# An antibody Fv against a Streptomyces helix-turn-helix domain-containing protein

Target sequence: MPLRTNGPEIRRRRELTGMNQAELAKTIGYAPAYVSQIENGNVNAGPRFHRKVAGALGCDVVDITAGALPWGTVGRTYTKAPAA

Starting heavy (HC) and light (LC) chains, each numbered sequentially: VH: DVQLQESGPSLVKPSQTLSLTCSVTGDSITSSHWSWIRKFPGNRLEYMGYVKPGRYAYYNPSLKSRISITRDTSKNQYYLDLNSVTTEDTATYYCANFLLEYWGQGTLVTVSA VL: DIVLTQSPATLSVTPGNSVSLSCRASQSVDDDLHWYQQKSHESPRLLIKYANELMSGIPSRFSGSGSGTDFTLSINSVETEDFGMYFCQQDYQRIPTFGGGTKLEIK

This is the structural model for those sequences.
Amino acid sequence: MPLRTNGPEIRRRRELTGMNQAELAKTIGYAPAYVSQIENGNVNAGPRFHRKVAGALGCDVVDITAGALPWGTVGRTYTKAPAA
Amino acid sequence: DVQLQESGPSLVKPSQTLSLTCSVTGDSITSSHWSWIRKFPGNRLEYMGYVKPGRYAYYNPSLKSRISITRDTSKNQYYLDLNSVTTEDTATYYCANFLLEYWGQGTLVTVSA
Amino acid sequence: DIVLTQSPATLSVTPGNSVSLSCRASQSVDDDLHWYQQKSHESPRLLIKYANELMSGIPSRFSGSGSGTDFTLSINSVETEDFGMYFCQQDYQRIPTFGGGTKLEIK
Repeated sequence: MPLRTNGPEIRRRRELTGMNQAELAKTIGYAPAYVSQIENGNVNAGPRFHRKVAGALGCDVVDITAGALPWGTVGRTYTKAPAA
Repeated sequence: DVQLQESGPSLVKPSQTLSLTCSVTGDSITSSHWSWIRKFPGNRLEYMGYVKPGRYAYYNPSLKSRISITRDTSKNQYYLDLNSVTTEDTATYYCANFLLEYWGQGTLVTVSA
Repeated sequence: DIVLTQSPATLSVTPGNSVSLSCRASQSVDDDLHWYQQKSHESPRLLIKYANELMSGIPSRFSGSGSGTDFTLSINSVETEDFGMYFCQQDYQRIPTFGGGTKLEIK
């Protein structure tokens, strides 16, 4: 089951780093529109995206995700799960 | 086309600081993250860390107390400083982008008395 | 650290024959495994990203397979320009690590 992407937390951490969405997208090899959709909660990302973003933001995957999601629940805004 | 080129001294004495420059053309260094990698004699590659414009740099823990990666956006350059070097730091040093797709030519740095 | 073990250390081949190079990870790296070629006096060249995605401009005789811990780089009908070093690299963890390399040399 895919992990729940914490789009608002990705946005918060990206903004603290001083990057815009296009810069983050370029760093990790994705389209800016995809980063925008993820941050806005419109799309739930896969594990490869989570790892690349965590690497680029200097954090762990757990910081930008929360527990597993059933298929079909993408695009919702979620509260960040507590760190382990 | 993005091009990276390393520059700096080829010989450094033990206990000194190794300082290298990566010059980037064809792209702005503020547009993404940039990395340093080194290759030891015997073909072992080691990722050293990356820098992002602003306050974020991330370093290999094995180098954490000795390494600094900085940048100068006005020159479109980023830098490696490795403190307190020993002969074990002798290697070819490469700059590269975050995804390790574009690499400089590499520069051999020998640490010797 | 995730250790990548490449085998064999050296592989001698006559041009025209096919070869497979192995890379094994000490723990799962999912599909975050990439392959590089490095010829003498050159920088590493990315051949394959994410285990099996061939980079633009790389000949189709190169292919990659595997996931998790066991990965293979295959070269179908080796050409003389293919001789050199081959490295695998993972970026599953925040600090990438590289394999020790396989030297592909003429038999």

All structures and binding effects described here were computed, and none was measured.

## The CDR3 loops and their neighbours

Round 1 tested HC F98T in CDR-H3, where the phenylalanine had rested against target T27, G55 and A56. The edit was predicted to weaken binding greatly, so the starting design remained the parent, the best design so far. The variant could not be placed reliably on the target. Threonine was probably too short to cover this patch of small residues.

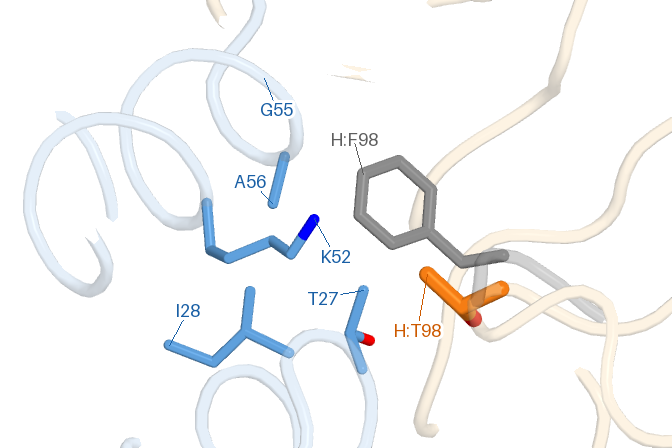
HC F98T laid onto the parent's pose near target T27, G55 and A56, with the old side chain gray, the new one orange and target residues blue. Dashes in these pictures mark polar contacts in a single prediction; the discussion ignores those that don't recur across predictions.

Round 2 tested LC R94Y in CDR-L3. The arginine had lain against target G58 and C59 and formed a salt bridge with D60. The edit severely compromised predicted affinity and was dropped. Again no trustworthy pose emerged, but a neutral tyrosine could not have replaced the charge pairing, which may explain the loss.

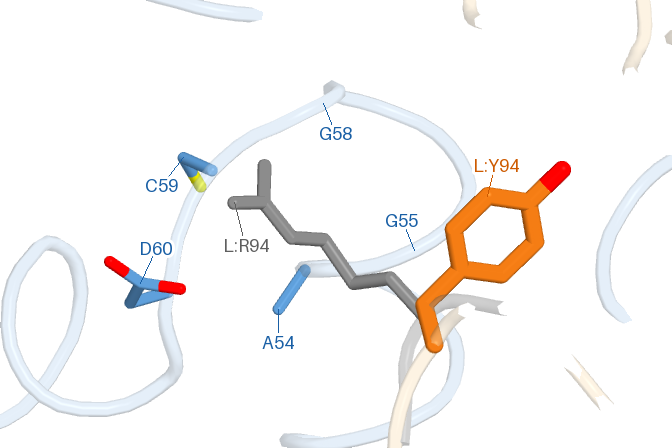
LC R94Y laid onto the parent's pose beside target G58, C59 and D60.

Round 3 combined HC S31D + LC Y50W. The serine had touched and hydrogen-bonded to target K26, while the tyrosine had packed against target R48 and K52. With this pair we saw looser modelled binding, and kept the parent. The aspartate made a salt bridge with K26 and touched E23, and the tryptophan retained the tyrosine's partners. Repulsion from E23 or the larger ring could have been responsible, but the round did not separate them.

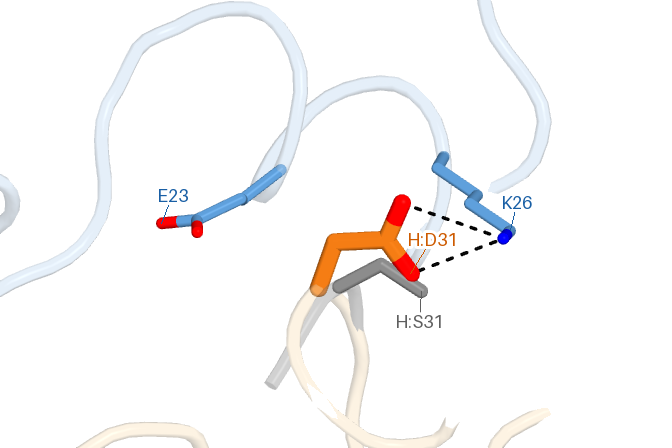
HC S31D beside target E23 and K26.

Round 4 tested HC L99S in CDR-H3, where leucine had nestled against target T27, I28 and K52. With serine in place, predicted binding was much weaker than for the parent, which was retained. The serine made no lasting contact, suggesting that this spot needed a nonpolar side chain long enough to reach the target.

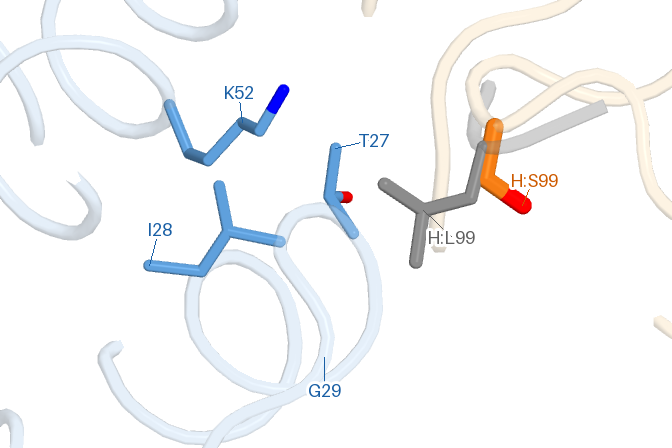
HC L99S near target T27, I28 and K52.

Round 5 combined HC Y56R + HC F98P. The CDR-H2 tyrosine had no persistent target contact, whereas the phenylalanine had covered target T27, G55 and A56. The pair sharply weakened computed binding and was discarded. No dependable pose was found. Losing the ring was a plausible cause, given round 1, although the arginine's share remained unknown.

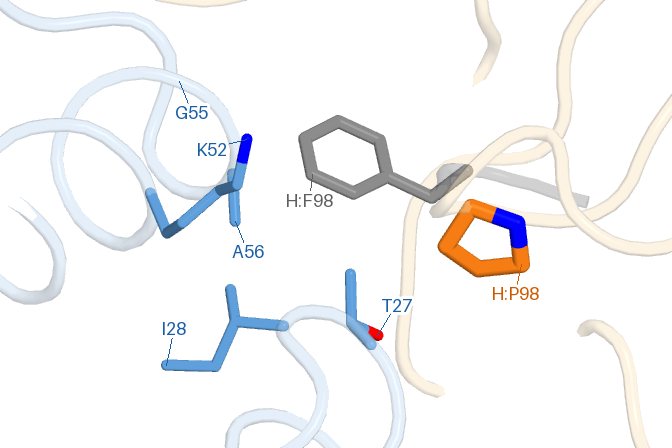
HC F98P laid onto the parent's pose near target T27, G55 and A56.

## The heavy chain around target A56

Round 6 tested HC H33N in CDR-H1. The histidine had touched target M19, T27 and A56, with a backbone hydrogen bond to T27 and another bond to the backbone of A56. The edit boosted predicted affinity, and this variant became the parent.

Asparagine kept the A56 bond and the packing on T27 and A56, but gave up the other contacts. Nearby, HC S31 reached target E23, HC S32 exchanged packing on T27 for a hydrogen bond, and HC K52 met target L57. The smaller polar side chain may have let the surrounding loops settle more favorably.

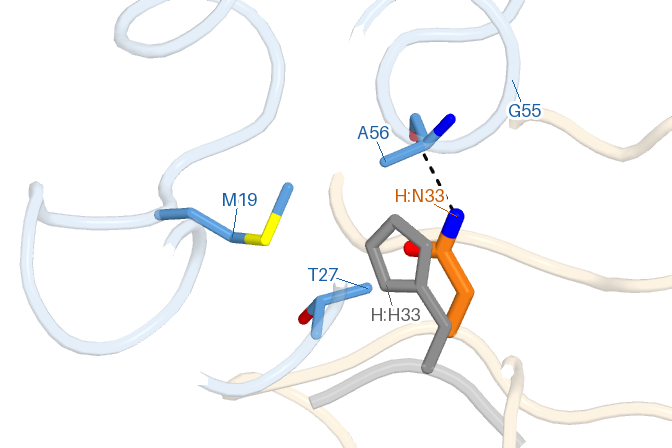
HC H33N among target M19, T27, G55 and A56.

Round 7 combined HC N33I + HC L99S. The asparagine had touched target T27 and A56 and bonded to the A56 backbone, while the leucine had contacted T27 and I28. Modelled binding became far looser, and neither edit was kept. Isoleucine preserved the packing without the hydrogen bond, and serine again lacked a stable contact. HC K52, HC P53 and LC R94 also lost touch with target L57, T17 and C59, respectively. HC L99S had been costly alone, so the isoleucine's contribution could not be judged here.

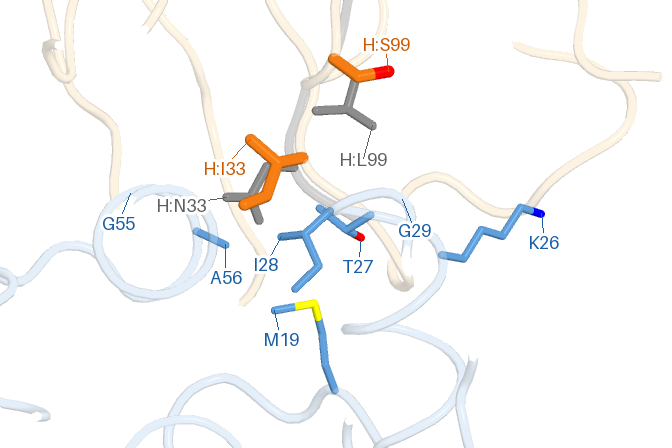
HC N33I + HC L99S near target T27, I28 and A56.

Round 8 combined HC K52F + LC I95L. The CDR-H2 lysine had touched target L57 and hydrogen-bonded to its backbone, while the CDR-L3 isoleucine had no regular contact. With both in place, predicted binding was much stronger than for the parent, and both were carried forward.

Phenylalanine spread across target A56, L57 and G58, while the new leucine still had no steady partner. Contacts of HC N33 with target T27 and of LC R94 with C59 were reduced. A broad nonpolar ring probably suited this uncharged stretch better than lysine did, but neither edit was tested alone, so the gain belonged to the pair.

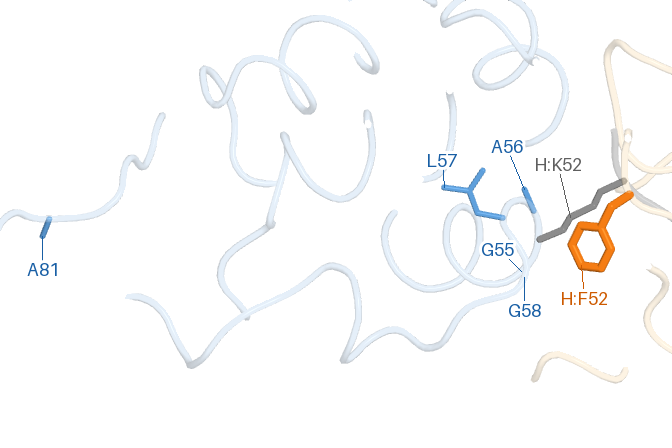
HC K52F beside target A56, L57 and G58.

## The light chain and the target's basic patch

Round 9 tested LC Y50R in CDR-L2, where tyrosine had leaned on target R48 and K52. The edit was predicted to weaken binding, and the parent stood. Arginine still touched R48 but brought its positive charge close to both R48 and target K80, making repulsion a likely cause. LC D31 also lost its salt bridge to R48, and HC F52 its contact with target A56, although HC N33 regained T27.

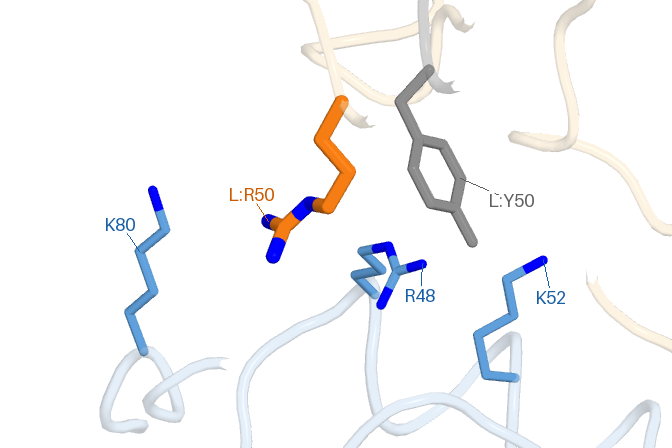
LC Y50R near target R48, K52 and K80.

Round 10 tested LC Y92E in CDR-L3, where the ring had rested on target R51. The edit left predicted affinity about the same and was not adopted. Glutamate also lay against R51, without forming a salt bridge. The ring therefore seemed dispensable, and an opposite charge nearby did not guarantee a gain.

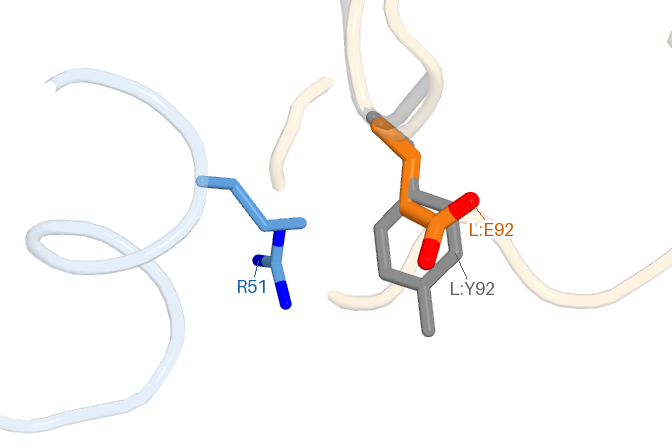
LC Y92E beside target R51.

Round 11 combined HC S32T + LC D31E. The serine had touched and hydrogen-bonded to target T27, and the CDR-L1 aspartate had formed a salt bridge with target R48. We saw looser computed binding, and the parent was unchanged. Both polar interactions survived, but the threonine no longer packed against T27. HC S31 also lost its backbone bond to T27, and HC N33 its packing on target A56. Even these conservative enlargements may have disturbed a close fit, though the cost could not be assigned to either.

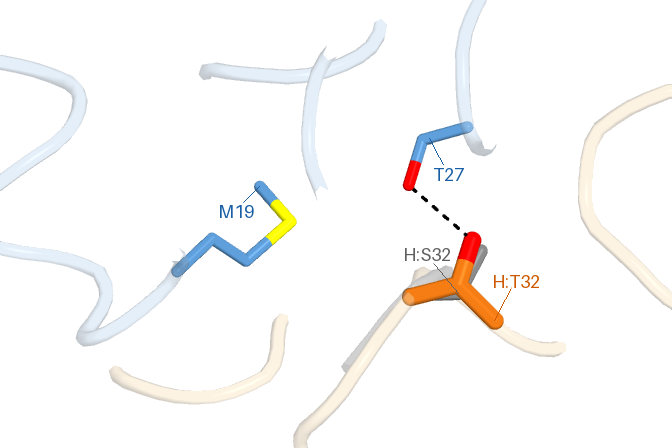
HC S32T near target M19 and T27.

## The central patch and its polar borders

Round 12 combined HC F98M + LC D91Y. The phenylalanine had covered target T27, G55 and A56, and the CDR-L3 aspartate had paired with target K52. With these edits, predicted binding was far weaker than for the parent, and they were set aside.

Methionine reached the same residues as the ring, while tyrosine replaced the salt bridge with a backbone hydrogen bond to K52. The binder shifted, bringing HC Y58 to target G58 and LC D31 to R51, but pulling HC F52 off A56 and L57 and HC L99 off T27. Losing either the rigid ring or the charge pair could have unsettled the pose.

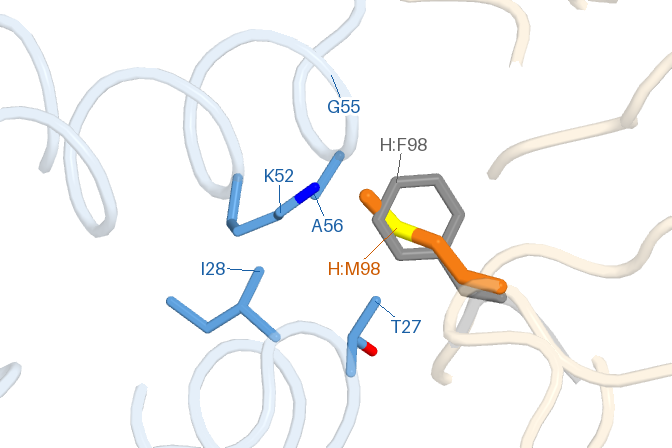
HC F98M near target T27, G55 and A56.

Round 13 combined HC F98H + LC Y50V, replacing the ring on target T27, G55 and A56 and the ring on target R48 and K52. Modelled binding weakened greatly, so the parent stayed. Histidine held only T27, and valine just grazed R48. LC D32 and LC D91 made new polar contacts with K52, but HC N33 lost packing on A56 and HC L99 on K52. Reduced surface coverage at either edited site was a plausible cause.

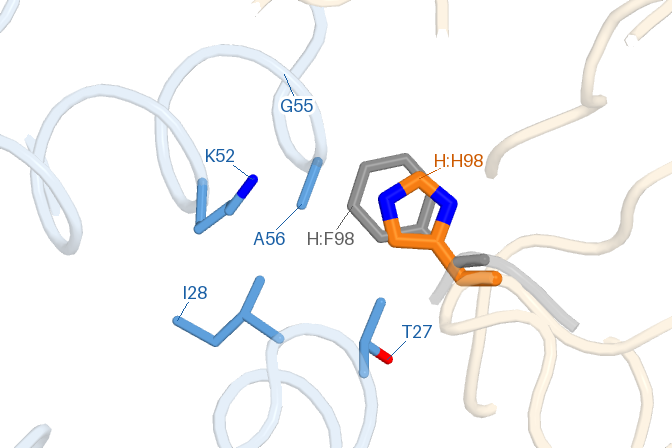
HC F98H near target T27, G55 and A56.

Round 14 tested HC N33I alone. In this parent, asparagine had touched target A56 and hydrogen-bonded to its backbone. The edit severely compromised predicted affinity and was rejected. Isoleucine touched target M19, T27 and A56 but could not supply that bond. LC E53 gained a salt bridge to target R48 as LC D32 lost its own, and HC S31 lost its backbone bond to T27. Since both histidine and asparagine had bonded to A56, satisfying that backbone probably mattered more than extra nonpolar contact.

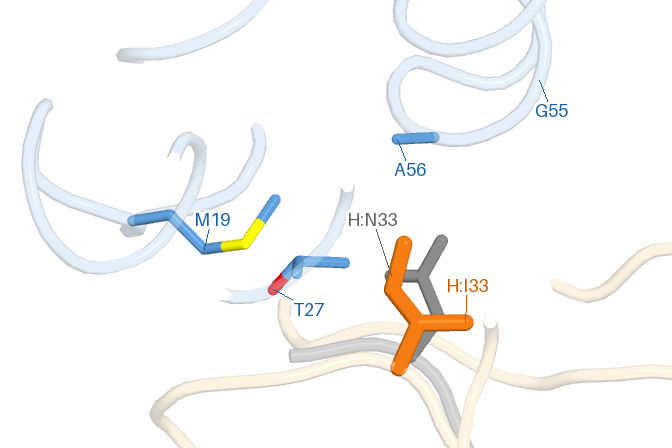
HC N33I among target M19, T27 and A56.

Round 15 tested LC D32S in CDR-L1, where aspartate had formed salt bridges with target R48 and R51. We saw looser predicted binding and kept the parent. Serine offered only a hydrogen bond to R51. LC E53 picked up R48 and LC R94 touched target G58, but HC N33 and HC F52 lost packing on A56, and LC R94 lost its bond to the C59 backbone. A neutral hydroxyl was probably a poor substitute for a negative charge between arginines.

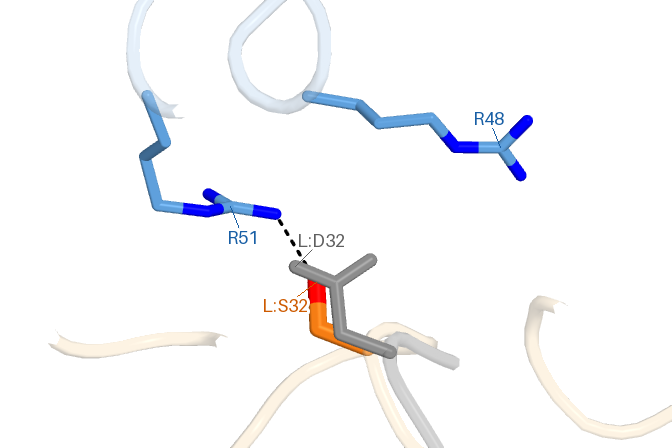
LC D32S beside target R48 and R51.

## The interface as a whole

The best design came from round 8 and carried HC H33N + HC K52F + LC I95L. It had a confidently modelled interface and was predicted to bind far better than the start.

Final sequences: VH: DVQLQESGPSLVKPSQTLSLTCSVTGDSITSSNWSWIRKFPGNRLEYMGYVFPGRYAYYNPSLKSRISITRDTSKNQYYLDLNSVTTEDTATYYCANFLLEYWGQGTLVTVSA VL: DIVLTQSPATLSVTPGNSVSLSCRASQSVDDDLHWYQQKSHESPRLLIKYANELMSGIPSRFSGSGSGTDFTLSINSVETEDFGMYFCQQDYQRLPTFGGGTKLEIK

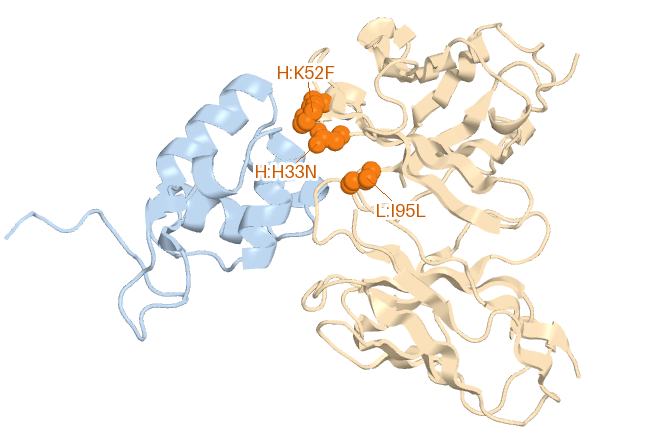
The final complex, with the target pale blue, the binder pale orange and side chains that differ from the start as orange spheres.

The predictions favored large nonpolar side chains at the centre, with HC F98 over target T27, G55 and A56, and HC L99 against T27, I28 and K52. Beside them, they favored a compact hydrogen-bonding residue, HC N33, for the A56 backbone. HC F52 over target A56 to G58 was also favored, though only tested together with LC I95L.

Around this centre, the models favored complementary charges, most clearly LC D32 for target R48 and R51, and LC R94 for D60. The salt bridges of LC D30 with R51, LC D31 with R48, LC D91 with K52 and HC D27 with K26 fitted that pattern but were not tested singly. Tyrosine remained the preferred residue at LC 50, whereas LC 92 tolerated glutamate. The changes to avoid, by these predictions, were shrinking the central hydrophobic residues, removing the hydrogen bond at HC 33, neutralizing LC D32 or LC R94, and placing a positive charge beside target R48.